Biochemist: The target is an ArsD family arsenic metallochaperone from Finegoldia, possibly a single domain of it: MKMMIFENKVDENNLFENEMDNRNSVMLSFFLQKLRTKKIVVDRFKLNKNPEMFEQHGITQRIDDGMKLPITIVDGKIVLSGRYPKSYEILDFLHIDRNIFNQAYVNDKRKF

The starting nanobody, numbered sequentially along its chain, is: QVQLVESGGGLVQAGASLRLSCAASGSISISNSIETGWYRQAPGKQRELVAAIEAEDVLINYADSVKGRFTISRDRAKNMVYLQMNSLKPEDTAVYYCNFKYVRGGSIEESWGQGTQVTVSS

Backbone model:
């Protein structure tokens, strides 16, 4: 019951070519911060920051074989590639009730 | 700049219904937001989430105190967010604020309306 998301690096010189991925990366961060309020942690690894994790989990070989980043893994199995998961997909892949955030989300928002 | 304008508040008796509307104009749209919702603040209390709907219209969060009585919805074509409030109670008395969250410059930004008063008498 461990989710890992392997991602391309963010290249500021290519922001327009990667605009959707950059937006989706920020949206992912927003949602994962909500999940942390429920003590659910999803690990993120970027190609230029964590190359050892890409190798350790066989992601480098998958990319060499033509699989596209980002790649999402749950319990060692690839569940999604070529795009970021949506918030509800993250919950579904983890078998978490989509109603998880009612009380805990309100408590975290008290700091805004 | 973007403007959020709430409407539909008022004074009602306990058990009544109200429907709040939030109109967004300018550069922010419901289709471009990552989350839209309603918050409320009663005198002397902190602002709290009432209901929020995520960009894909799938994840909807309600405060426990309103679950089953309130329904959030939106109309992307009209750039409107709604809060249907049924079975109103005196503890629902508050100023209700519309909120849009969106990505700007690599971070999450928010826009707020000025609020609409809802008063529920016993």
């Amino acid at each position: 019951m461990k989710m890992m998301i392997f991602e391309n690096k963010v290249d500021e010189n290519n922001l327009f070519e990667n605009e959707m991925d950059n937006r989706n990366s920020v949206m992912l961060s927003f949602f994962l911060q909500k999940l942390r309020t429920k003590k659910i942690v999803v690990d993120r690894f970027k190609l230029n920051k964590n190359p050892e994790m890409f190798e350790q989990h066989g992601i480098t070989q998958r990319i060499d074989d033509g699989m596209k980043l980002p790649i999402t893994i749950v319990d060692g199995k690839i569940v999604l590639s070529g795009r970021y998961p949506k918030s509800y997909e993250i919950l579904d892949f983890l078998h978490i009730d989509r109603n998880i955030f009612n009380q805990a989300y309100v408590n975290d928002k008290r700091k805004f | 700049q973007v403007q959020l304008v709430e409407s539909g508040g008022g004074l009602v008796q306990a058990g009544a219904s109200l429907r709040l509307s939030c109109a967004a104009s300018g550069s922010i749209s419901i289709s471009n937001s990552i989350e839209t919702g309603w918050y409320r603040q009663a005198p002397g209390k902190q602002r709290e989430l009432v209901a929020a709907i995520e960009a894909e219209d799938v994840l909807i969060n309600y405060a426990d105190s309103v679950k089953g009585r309130f329904t959030i919805s939106r109309d992307r074509a009209k750039n409107m967010v709604y809060l249907q409030m049924n079975s109103l109670k005196p503890e629902d008395t508050a100023v209700y604020y519309c909120n849009f969250k969106y990505v700007r410059g690599g971070s999450i930004e928010e826009s707020w309306g000025q609020g609409t008063q809802v008063t529920v008498s016993s």

Structural biologist: The structures and binding effects, however plausible, are all computed rather than measured.

Biochemist: What does the nanobody mutant Glu56Asp + Ile60Thr do in CDR2?

Structural biologist: Glu56 rests against target Lys86, and Ile60 grazes target Asn102. Predicted binding is improved, and this becomes the parent. The pose shifts: Asp56 meets target Tyr88 and hydrogen-bonds to its backbone, while Thr60 makes a backbone hydrogen bond to Asn102. These bonds may help, but neither mutation can be credited alone.

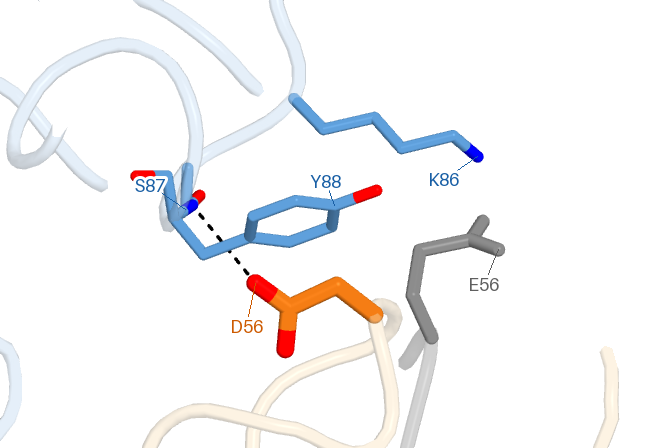
Glu56Asp near target Lys86, Ser87 and Tyr88, with the old side chain gray, the new one orange and the target's residues blue. The close-ups each come from a single predicted structure, whose polar contacts are dashed; the text goes by what most predictions agree on, which may be fewer bonds.

Biochemist: What about Glu54Asp in the same loop?

Structural biologist: Glu54 starts out in a salt bridge with target Lys34. Predicted affinity rises, so the mutation is carried forward. Asp54 only brushes target Ser87, but Asp56 trades its Tyr88 hydrogen bond for a salt bridge with target Lys86. The shorter side chain may let the loop settle more comfortably.

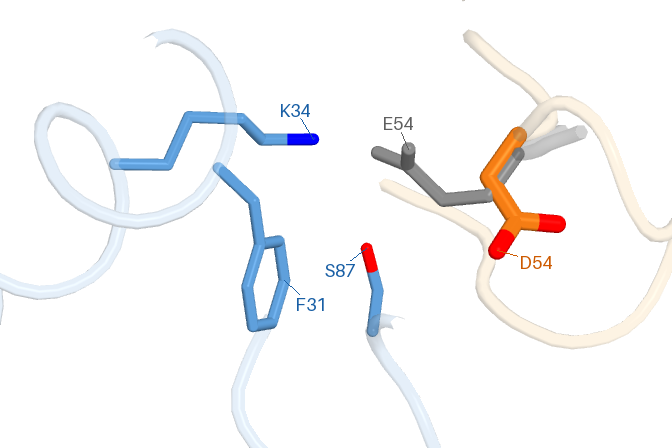
Glu54Asp with target Phe31, Lys34 and Ser87.

Biochemist: And Asp54Tyr + Asp56Asn?

Structural biologist: Asp54 lightly contacts target Ser87, while Asp56 lies against target Tyr88 and pairs with Lys86. Predicted binding is greatly reduced, with no reliable binding arrangement. Removing two negative charges near target lysines could be responsible, as could tyrosine's bulk.

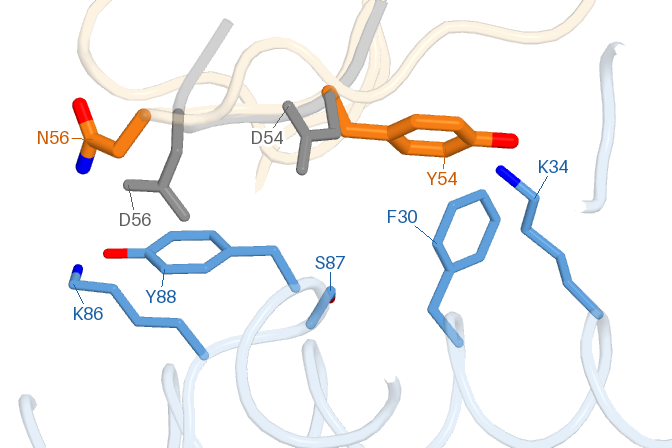
Asp54Tyr + Asp56Asn laid onto the parent's pose, with target Phe30, Lys34, Lys86, Ser87 and Tyr88.

Biochemist: How does Thr60Tyr + Lys101Val fare?

Structural biologist: Thr60 hydrogen-bonds to target Asn102 through both backbone and side chain, and Lys101 in CDR3 leans on target Phe30. The pair is computed to be unfavorable. Val101 still reaches Phe30, but Tyr60 keeps only the backbone bond. As the pose shifts, nanobody Asn61 loses target Phe101 and nanobody Tyr62 loses its backbone bond to Asn102. Tyrosine may disrupt this stretch, though valine could contribute.

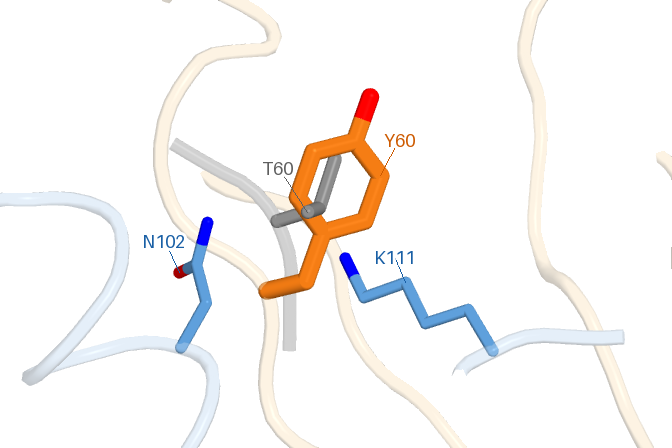
Thr60Tyr with target Asn102 and Lys111.

Biochemist: What happens with Glu35Ile + Asp56Met?

Structural biologist: Glu35 in CDR1 sits against target Phe30 and forms a salt bridge with target Lys34, and Asp56 forms another with Lys86. Predicted affinity falls sharply, leaving the docking uncertain. Hydrophobic side chains cannot supply either charge pair, which is a likely reason.

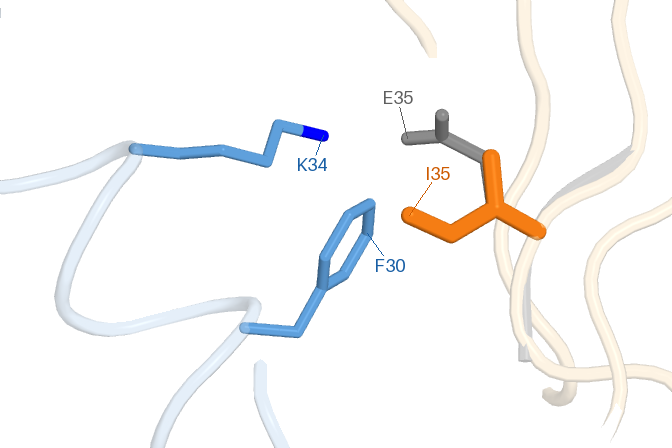
Glu35Ile laid onto the parent's pose, with target Phe30 and Lys34.

Biochemist: What does Ile34Gly do?

Structural biologist: Ile34 in CDR1 nestles against Met27 and Phe30 on a target helix. Predicted binding is reduced. Gly34 scarcely reaches Met27 and loses Phe30. Nanobody Val103 picks up Met27 and Asn61 gains a backbone bond to target Asn102, but these apparently cannot make up for the missing hydrophobic side chain.

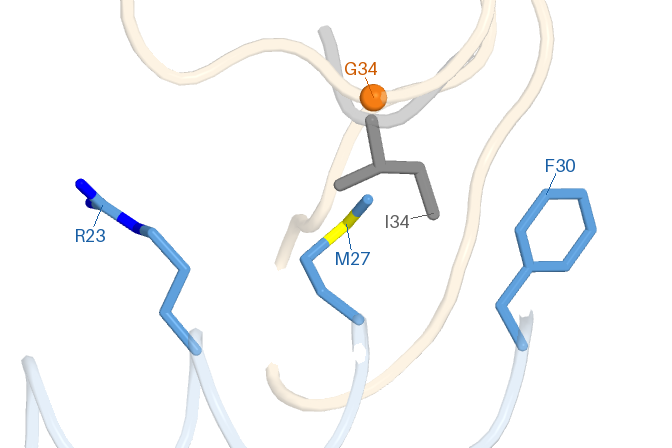
Ile34Gly with target Arg23, Met27 and Phe30.

Biochemist: And Glu35Gln + Ile108Lys?

Structural biologist: Glu35 pairs with target Lys34, while Ile108 in CDR3 covers target Val26 and Phe30. This is computed to be strongly unfavorable, and no convincing complex emerges. Glutamine keeps the shape without the charge, and lysine brings a charge to a nonpolar patch. Either could be costly.

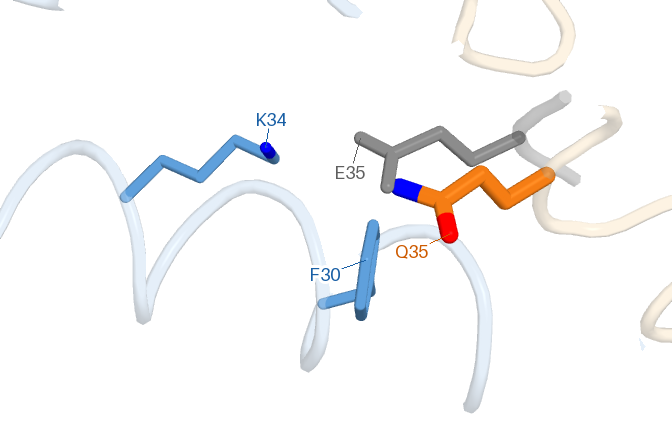
Glu35Gln with target Phe30 and Lys34.

Biochemist: How about Gly105Tyr + Ile108His in CDR3?

Structural biologist: Gly105 has no consistent target contact, and Ile108 lies on target Val26 and Phe30. Predicted affinity falls steeply, with no dependable placement. Histidine may be too polar for that patch, or the loop may need glycine's flexibility.

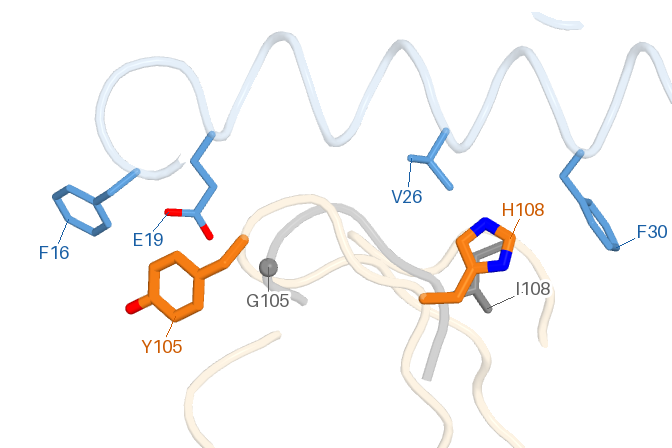
Gly105Tyr + Ile108His with target Phe16, Glu19, Val26 and Phe30.

Biochemist: What comes of Leu59Phe + Thr60Ser?

Structural biologist: Leu59 tucks among target Phe31, Ser87, Tyr88, Leu91 and Arg98, and Thr60 bonds to target Asn102. Predicted binding is much reduced, and the model cannot settle on a complex. Serine retains a hydroxyl, so I suspect the ring crowds the site, although threonine's methyl group might matter too.

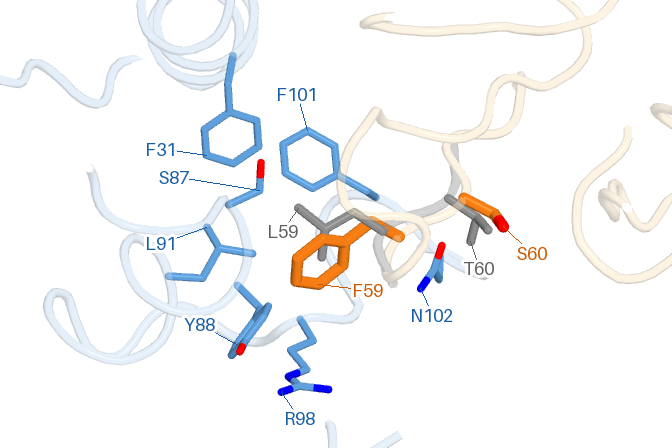
Leu59Phe + Thr60Ser with target Phe31, Ser87, Tyr88, Leu91, Arg98, Phe101 and Asn102.

Biochemist: And Val58Trp + Gly105Ala?

Structural biologist: Val58 in CDR2 contacts target Tyr88 and Arg98, whereas Gly105 makes no lasting contact. The combination is computed to be highly unfavorable, with no trustworthy structure. Tryptophan may be too large, but this mutant also removes the glycine, so the cause stays open.

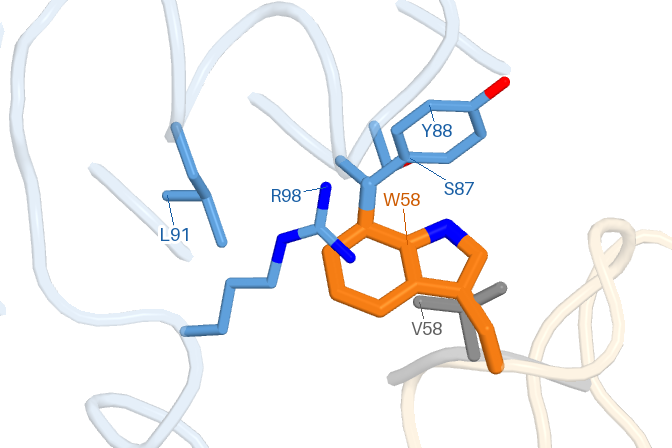
Val58Trp with target Ser87, Tyr88, Leu91 and Arg98.

Biochemist: What about Ile28Leu + Val58Ile?

Structural biologist: Ile28 in CDR1 has no stable contact with the target, and Val58 rests on target Tyr88 and Arg98. Predicted affinity rises, making this the new parent. Leu28 stays out of the interface and Ile58 keeps the same partners. Its extra carbon may fill the space better, though an indirect effect of Leu28 is possible.

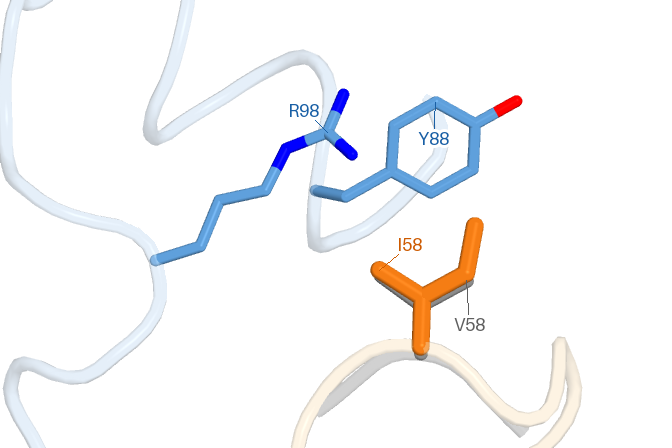
Val58Ile with target Tyr88 and Arg98.

Biochemist: How does Ser33Ile + Asp56Leu turn out?

Structural biologist: Ser33 in CDR1 skims target Arg23, and Asp56 engages target Lys86 and Tyr88. Predicted binding is severely reduced, and the nanobody's position becomes uncertain. Asparagine, methionine and leucine at 56 all accompany large predicted losses. That suggests the charge matters, although each comes with a second mutation.

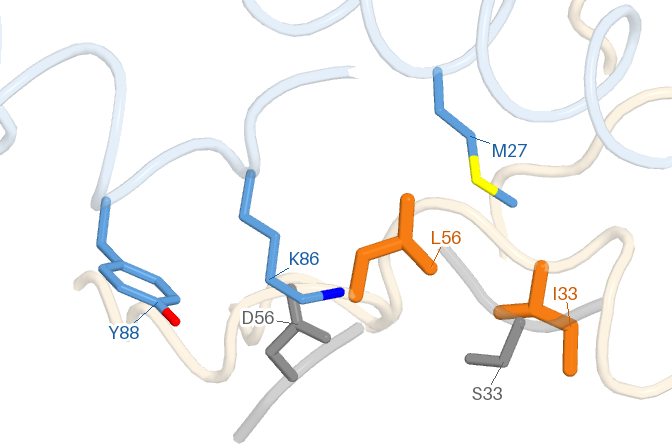
Ser33Ile + Asp56Leu with target Met27, Lys86 and Tyr88.

Biochemist: What does Ile34Leu do?

Structural biologist: Ile34 sits on target Met27 and Phe30. The swap is computed to be unfavorable. Leu34 touches both residues too, so the contacts alone offer no explanation. Perhaps branching at the beta carbon, which leucine lacks, suits this position.

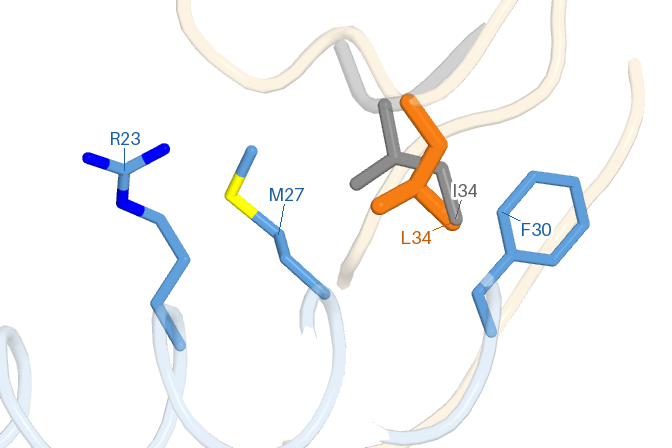
Ile34Leu with target Arg23, Met27 and Phe30.

Biochemist: And Ile34Val?

Structural biologist: Again the starting point is isoleucine against target Met27 and Phe30. Predicted binding is essentially unchanged, and the parent keeps Ile34. Valine preserves both contacts and is beta-branched. Taken with glycine and leucine, this suggests that shape matters more than the extra carbon.

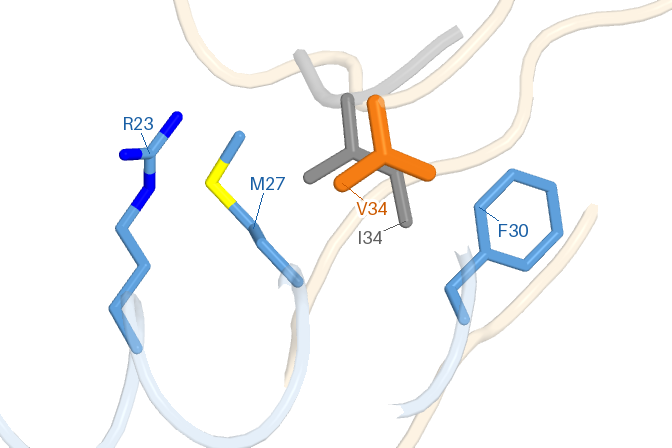
Ile34Val with target Arg23, Met27 and Phe30.

Biochemist: What happens with Ser31Ala + Asp54Ser?

Structural biologist: Nanobody Ser31 in CDR1 only grazes target Arg23, as Asp54 does target Ser87. Predicted affinity falls a long way, with no well-defined complex. Such light contacts do not explain it. Both mutants lacking an acid at 54 fare badly, hinting at a role in charge balance or loop shape, but neither isolates that position.

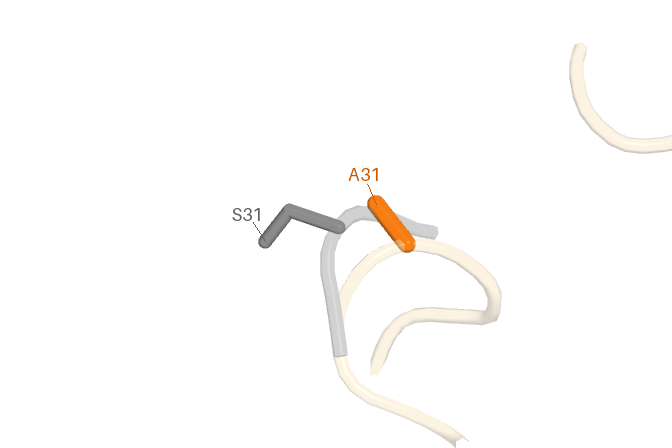
Ser31Ala, with no target residue close enough to be drawn.

Biochemist: How about Thr36Val + Leu59Ile?

Structural biologist: Thr36 in CDR1 makes no regular target contact, while Leu59 meets target Phe31, Ser87, Tyr88, Leu91 and Arg98. Predicted binding is improved, and both mutations are kept. Val36 remains off the interface, and Ile59 exchanges Arg98 for target Phe101 while retaining the rest. That more hydrophobic setting may suit it, though Val36 could help from within the nanobody.

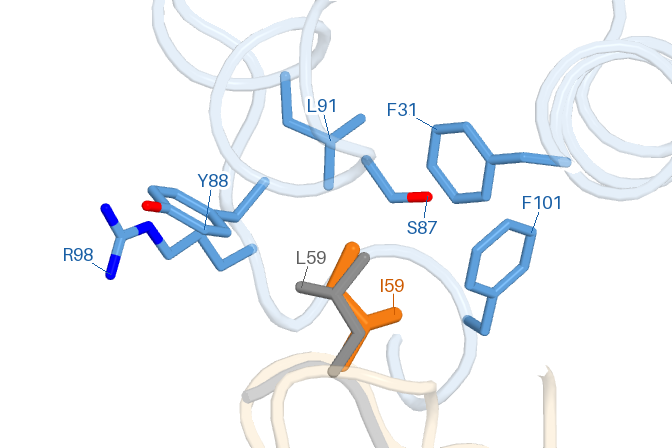
Leu59Ile with target Phe31, Ser87, Tyr88, Leu91, Arg98 and Phe101.

Biochemist: Which design is best overall?

Structural biologist: That last mutant, which carries Ile28Leu + Thr36Val + Glu54Asp + Glu56Asp + Val58Ile + Leu59Ile + Ile60Thr. Its predicted binding is greatly improved over the start, and its interface is modelled with confidence. The sequence is: QVQLVESGGGLVQAGASLRLSCAASGSLSISNSIEVGWYRQAPGKQRELVAAIDADDIITNYADSVKGRFTISRDRAKNMVYLQMNSLKPEDTAVYYCNFKYVRGGSIEESWGQGTQVTVSS

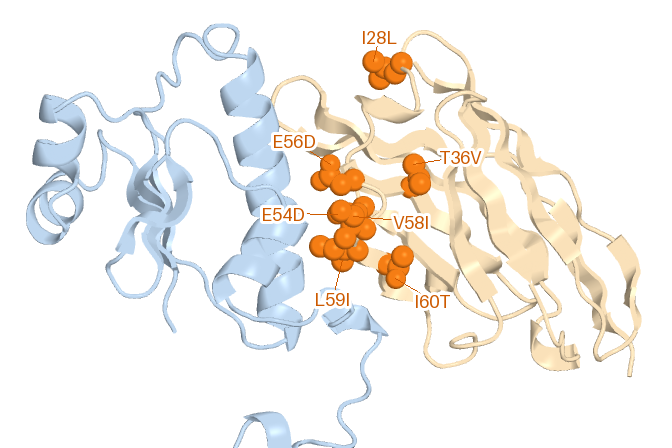
The final complex, with the target pale blue, the nanobody pale orange and side chains that differ from the start as orange spheres.

Biochemist: So what does this target want from a binder?

Structural biologist: The predictions favor branched aliphatic side chains on two patches. Target Val26, Met27 and Phe30 are covered by nanobody Ile34, Val103 and Ile108, helped by Lys101, and valine serves about as well at 34. Around target Phe31, Tyr88, Leu91 and Phe101, isoleucine is favored at nanobody positions 58 and 59.

They also favor acids at nanobody 35 and 56, facing target Lys34 and Lys86, and aspartate over glutamate at 54. Small, polar Thr60 joins framework Tyr62 and Lys67 in hydrogen-bonding to target Asn102, while nanobody Asn32 makes a backbone bond to target Arg23.

They argue against glycine or leucine at nanobody 34. More tentatively, since the evidence comes from paired mutations, avoid neutralizing the acids, putting aromatic rings at 58, 59 or 60, replacing Gly105, or placing a polar or charged side chain at 108.